The target was a type II toxin-antitoxin system YafQ family toxin from Gammaproteobacteria.

Target sequence: MLKLEYSTQFKNDFKKIAKLPIPDVVEVGHVIKQLQLNKTLPEKYVDHPLSGNWQKYRDCHVKPDLVLIYKIESSTLKLTRIGNHSELFR

Starting minibinder sequence: DKRIERKLKKSLEKLKELIRIIETAEDKEEAEEAEAEFSEHLREAWVILIKYSDSDNVAFVNIIFDELFGLLEKGVKIMQKRIAKAAKDDQ

In silico complex, binder last:
Amino acid sequence: MLKLEYSTQFKNDFKKIAKLPIPDVVEVGHVIKQLQLNKTLPEKYVDHPLSGNWQKYRDCHVKPDLVLIYKIESSTLKLTRIGNHSELFR
Amino acid sequence: DKRIERKLKKSLEKLKELIRIIETAEDKEEAEEAEAEFSEHLREAWVILIKYSDSDNVAFVNIIFDELFGLLEKGVKIMQKRIAKAAKDDQ
């Protein structure tokens, strides 16, 4: 089981996410748990590596316009950003 | 800080109590009040846990997150079961 770490940006991002309808919050938690267990995410989440300035980070879509940016290093799951695509990739 | 850790542990106990109330409620209004309270306490607890998280307390944060997620999954299953029962009773 990977150790969870939250970036400062993720902590701020999450304040808005926590106020989403409960089914959406549950799905965010479910995706995070699957990643923490080091599982391959189902295809519907479109989990993929990022490049350029985001090299070594991964992007998945908890919902079509709800993106989680994360990185796994040394048995640690680093949750970096969460939000819609335009906010995260300006 | 140990005060925040105690608050989070108390929140977990409150969430467990609310699940028991939802499971055993005979009154629709009582169950609905407990469900709303559960949702608000869980959202608040998760926000606090994330704010509290730091490189120095990763082990504690992981333990509490696992417990919160388990309670979230259990709570959703119970709410779904109650909704299905309510639909049956309307017939």

All structures and binding outcomes below are computed predictions, with no experimental measurement behind them.

The first design carried V61E, and predicted binding went down. In the starting binder, V61 on helix 3 only grazed target Y6, whereas the variant could not be placed reliably on the target. A carboxylate may have been costly in a partly sheltered spot beside an aromatic ring. The starting binder remained the incumbent.

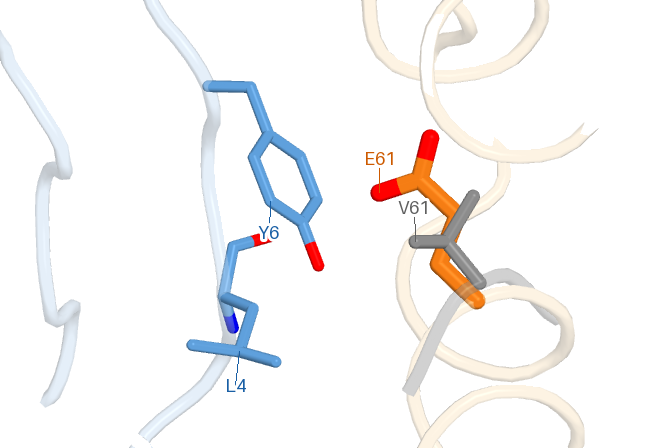
V61E overlaid on the earlier design's pose near target L4 and Y6, with the old side chain gray, the new one orange and target residues blue. The close-ups each come from a single predicted structure, whose polar contacts are dashed; the description keeps to bonds found in a majority of the models.

When introduced into helix 2, R43H impaired predicted binding. Binder R43 had hydrogen-bonded to the backbone of target A18 and L20 while resting against I22. With histidine, no dependable binding mode emerged, probably because the shorter side chain could not reach the same backbone carbonyls.

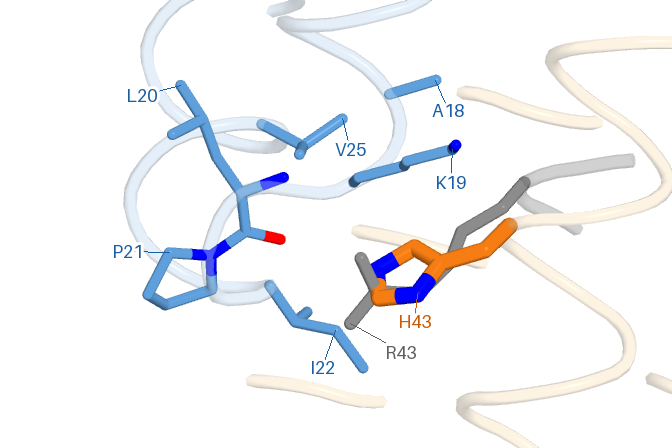
R43H beside target A18, K19, L20 and I22.

The R43M variant was predicted to bind more weakly than the incumbent. Its placement on the target was uncertain. Methionine offers a long, flexible chain that could lie against target I22, but no side-chain hydrogen-bond donor, which suggested that nonpolar contact alone could not replace the arginine.

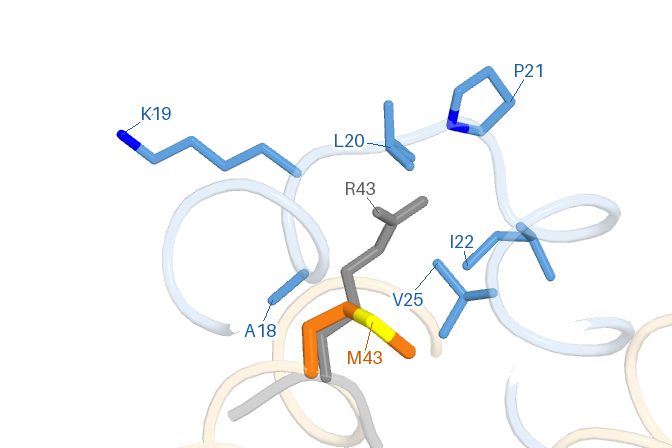
R43M with target residues A18 through I22 and V25.

With F69V, predicted binding held about steady. On helix 3, binder F69 had lain across target G29, H30 and K33. Valine kept only the G29 contact, while binder R43 added a hydrogen bond to the backbone of target K19. The full aromatic ring appeared dispensable, but the mutation was not retained.

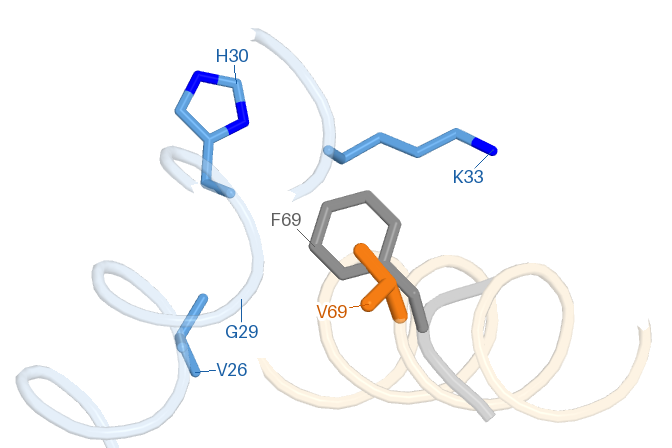
F69V facing target V26, G29, H30 and K33.

For the V58E variant, the modelled interface bound worse. Binder V58, on helix 3, had packed against target K3, and the glutamate variant yielded no well-defined complex. Although an acid might be expected to pair with lysine, the valine's nonpolar contact may have been worth more.

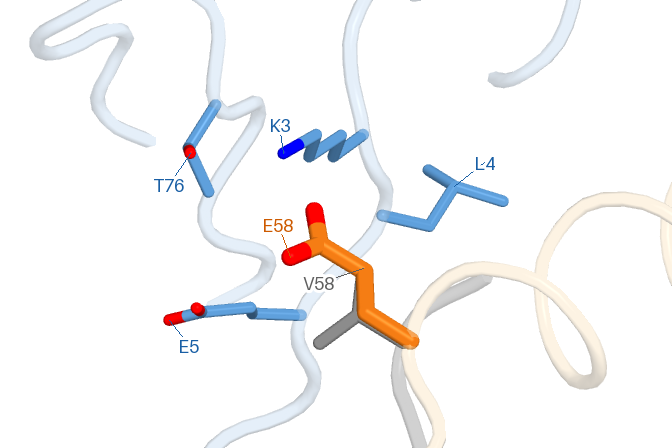
V58E overlaid on the earlier design's pose near target K3, L4 and E5.

The next design combined I50E/N62F, and predicted binding fell sharply. Binder I50, on helix 2, had nestled among target Y6, F10, K11 and F14. Binder N62, on helix 3, had contacted target K3 and L4 and hydrogen-bonded to the L4 backbone. The variant had no trustworthy pose. Placing a charge among aromatic rings and removing a hydrogen-bonding amide were both plausible causes, and this design could not separate them.

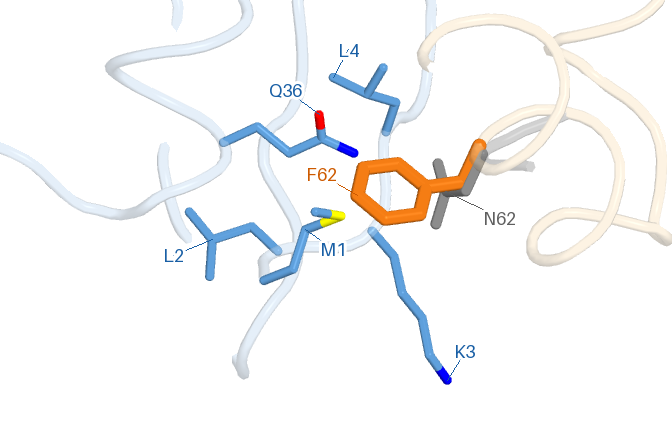
N62F overlaid on the earlier design's pose near target M1, K3, L4 and Q36.

Introducing R43W reduced predicted binding. The arginine's bonds to the backbone of target A18 and L20 gave way to an unresolved binding mode. Tryptophan is large and has a ring NH, but, like histidine and methionine, it presumably could not reproduce the several donors that arginine presents at the end of a flexible chain.

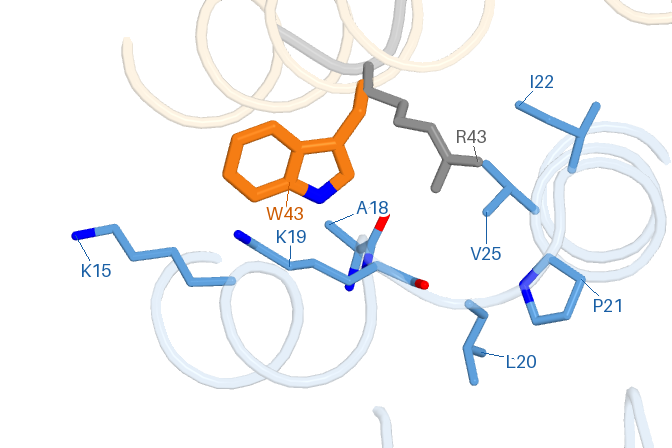
R43W near target K15, A18, K19, L20 and I22.

Compared with the incumbent, W46A/D89E was expected to bind more weakly. Binder W46, on helix 2, had covered target F14, V25 and G29, whereas D89, near the end of helix 3, had no lasting contact with the target. The variant could not be positioned with confidence. Removing the indole from this hydrophobic surface was the likelier cause, although neither mutation was tested alone.

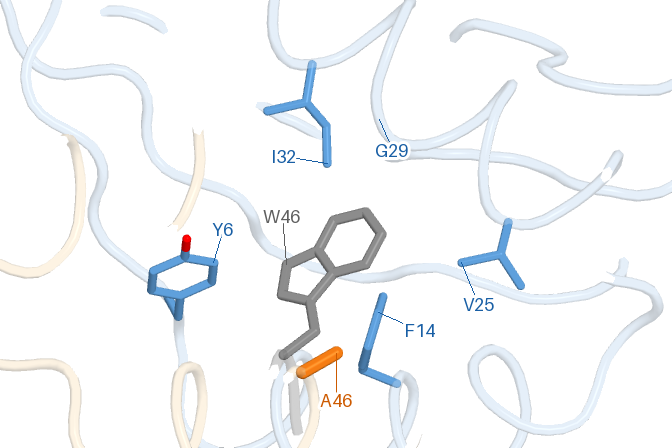
W46A opposite target F14, V25, G29 and I32.

Predicted binding improved with I83K. Neither isoleucine nor lysine at this helix 3 position made a persistent contact with the target, so the interface did not explain the gain. An effect on the binder's own fold or surface was possible. The I83K design became the incumbent.

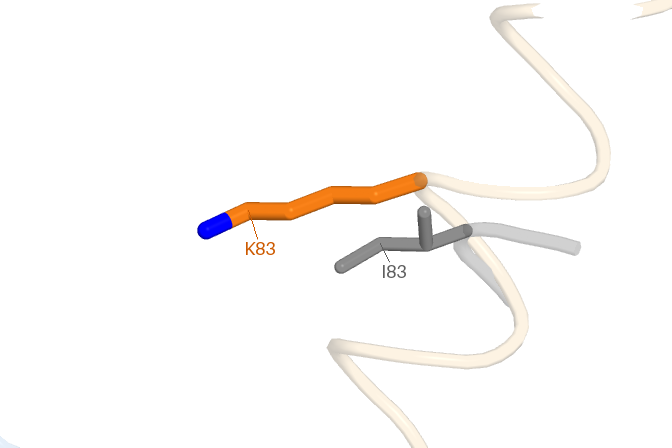
I83K, with no target residue close enough to be drawn.

The F65L variant was modelled as binding far worse. In the incumbent, binder F65 on helix 3 touched target L4 and I32, but leucine reached only L4. Binder F69 picked up I32 and lost target H30. The smaller side chain probably underfilled this hydrophobic site, and the neighboring ring did not appear to compensate.

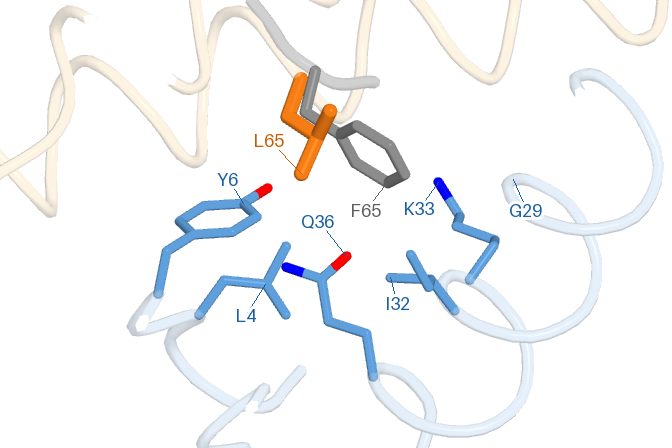
F65L among target L4, Y6, I32, K33 and Q36.

On making V76T, predicted binding dropped steeply. Binder V76, on helix 3, made only glancing contact with target I22 and V26, and threonine brushed V26 alone. So small a contact change did not account for the size of the loss. A hydroxyl may have been poorly suited to these nonpolar neighbors.

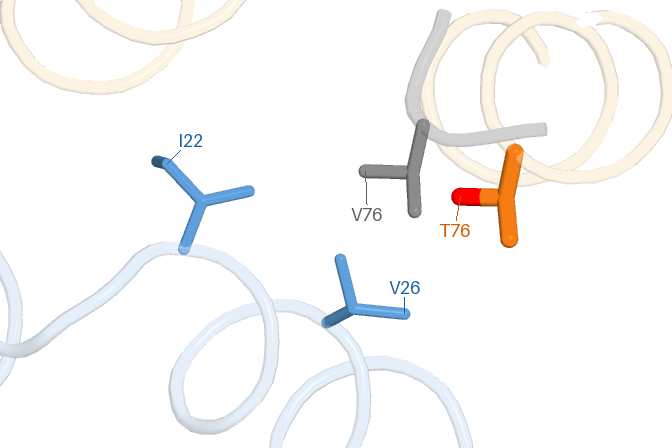
V76T beside target I22 and V26.

Added to the incumbent, E73K improved predicted binding. Both glutamate and lysine at this helix 3 position only skimmed target H30. Elsewhere, binder F65 lost its contact with target L4, and binder F69 lost target K33. The contacts thus offered no explanation, although the charge reversal could have acted within the binder or at longer range. The E73K/I83K design became the incumbent.

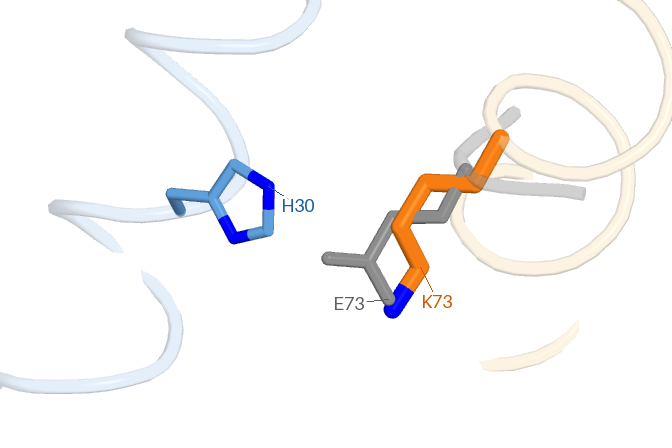
E73K near target H30.

The F69L variant and the incumbent were predicted to bind about equally. Binder F69 had contacted target V26, G29 and H30, while leucine contacted G29 and K33. Binder F65 gained target G29 and K33, and binder K73 gained V26. As with valine, an aliphatic replacement was tolerated, perhaps because other residues could make up the difference. The incumbent kept F69.

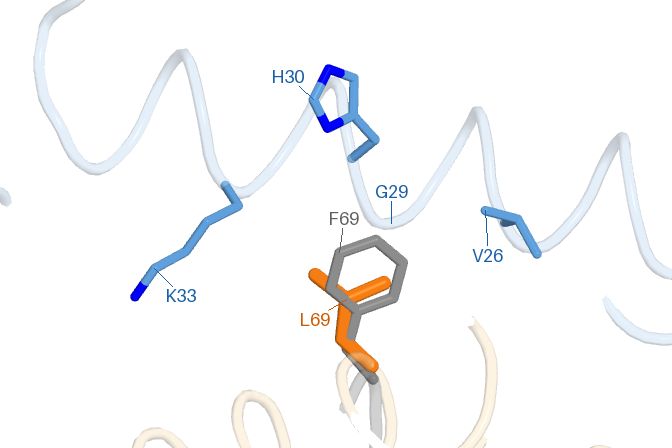
F69L facing target V26, G29, H30 and K33.

With R43E/V76P, predicted binding worsened greatly. Binder R43 had hydrogen-bonded to the backbone of target A18 and L20 and packed against A18, K19 and I22, while binder V76 lightly touched target I22 and V26. No credible complex was obtained for the variant. Glutamate would present negative charge to backbone carbonyls, and proline would probably distort helix 3, so either could have contributed.

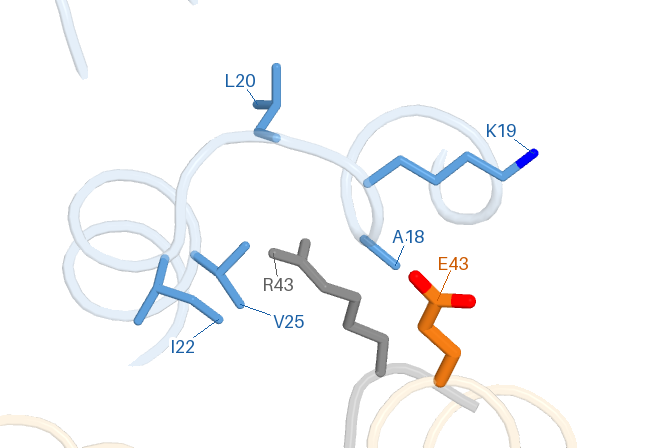
R43E overlaid on the earlier design's pose near target A18, K19, L20 and I22.

For I50K, the computed interface bound much worse. The isoleucine's fit against target Y6, F10, K11 and F14 was lost along with any well-defined pose. This single mutation showed the sensitivity of binder position 50 more directly than I50E/N62F had. Both results were consistent with a largely aromatic site that disfavors charge of either sign.

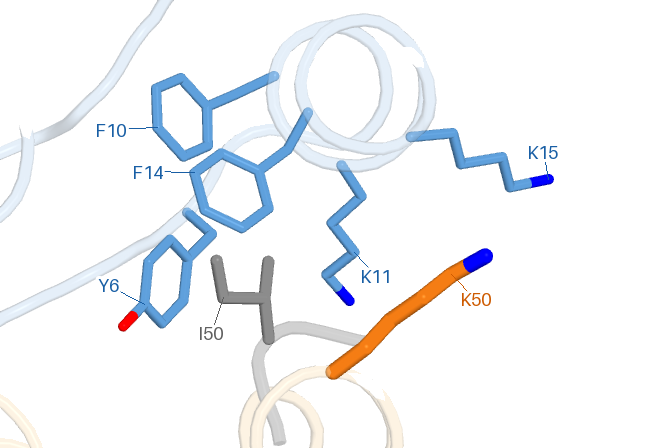
I50K among target Y6, F10, K11, F14 and K15.

In the K51W/L72I design, predicted binding declined. On helix 2, binder K51 had scarcely reached target K11, whereas tryptophan lay against K11 and K15. On helix 3, binder L72 had contacted target V25 and V26, and isoleucine kept only V26. Binder L42 gained target I22, but binder I50 lost target F10. The lost hydrophobic contacts may have outweighed the new ones, although neither mutation could be singled out.

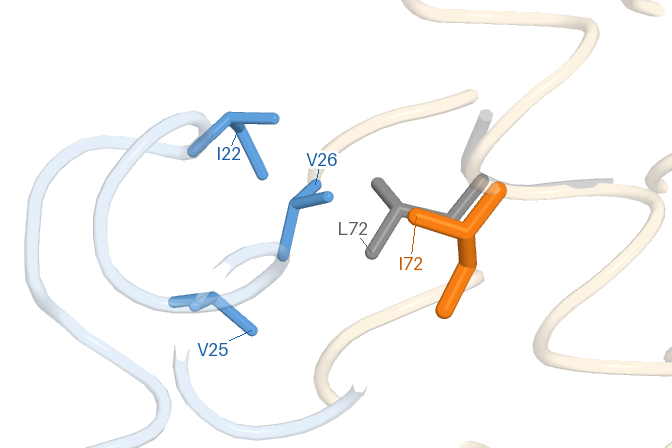
L72I beside target I22, V25 and V26.

Introducing K51M/N62Q strengthened predicted binding. Binder M51 packed against target K11 and K15, plausibly using their aliphatic stems while removing a positive charge from their vicinity. Binder N62 had by this stage been hydrogen-bonded to target Q36, and the longer Q62 kept that bond while also reaching target M1. Binder F65 regained target L4. Tryptophan at position 51 had contacted the same lysines in a design predicted to bind worse, so those contacts did not guarantee a gain, and the improvement could be assigned only to the pair. Both mutations were carried forward.

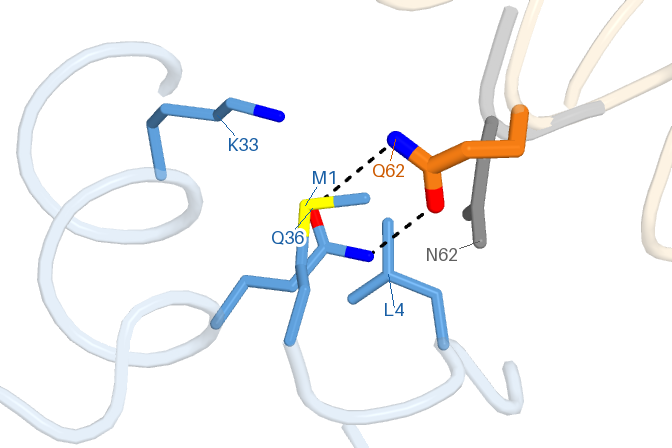
N62Q near target M1, L4, K33 and Q36.

The best design overall was K51M/N62Q/E73K/I83K. It had a confidently modelled interface and was predicted to bind far better than the starting binder.

Final sequence: DKRIERKLKKSLEKLKELIRIIETAEDKEEAEEAEAEFSEHLREAWVILIMYSDSDNVAFVQIIFDELFGLLKKGVKIMQKRKAKAAKDDQ

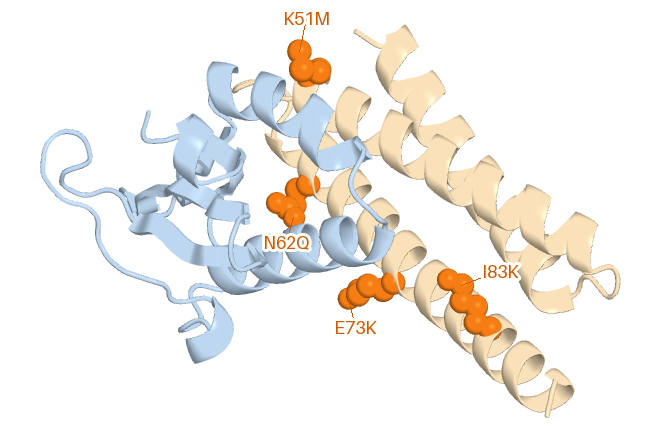
The final complex, with the target pale blue, the binder pale orange and the side chains that differ from the start as orange spheres.

Overall, the predictions favored a hydrophobic center held by binder helices 2 and 3. It comprised I50 against target Y6, F10, K11 and F14, W46 over target F14, V25 and G29, and a full-sized aromatic F65 against target L4, I32 and K33. Binder L72 and V76 supplied aliphatic side chains near target I22 and V26. Among polar groups, the clearest preference was for arginine at binder position 43, bonded to the target backbone from A18 to L20. The salt bridge from binder D66 to target K33 and the backbone hydrogen bond from binder S53 to target K11 were present in both the starting and final models but were not tested.

The predictions also favored the pairing of binder M51, beside target K11 and K15, with an amide, Q62, beside target M1 and Q36. Lysines at binder positions 73 and 83 were preferred for reasons the contacts did not reveal, and position 69 accepted smaller hydrophobic residues. The changes to avoid, according to the models, were replacing binder R43, placing charge at position 50, introducing glutamate at 58 or 61, shrinking F65 or probably W46, and substituting even a similarly sized polar residue for V76.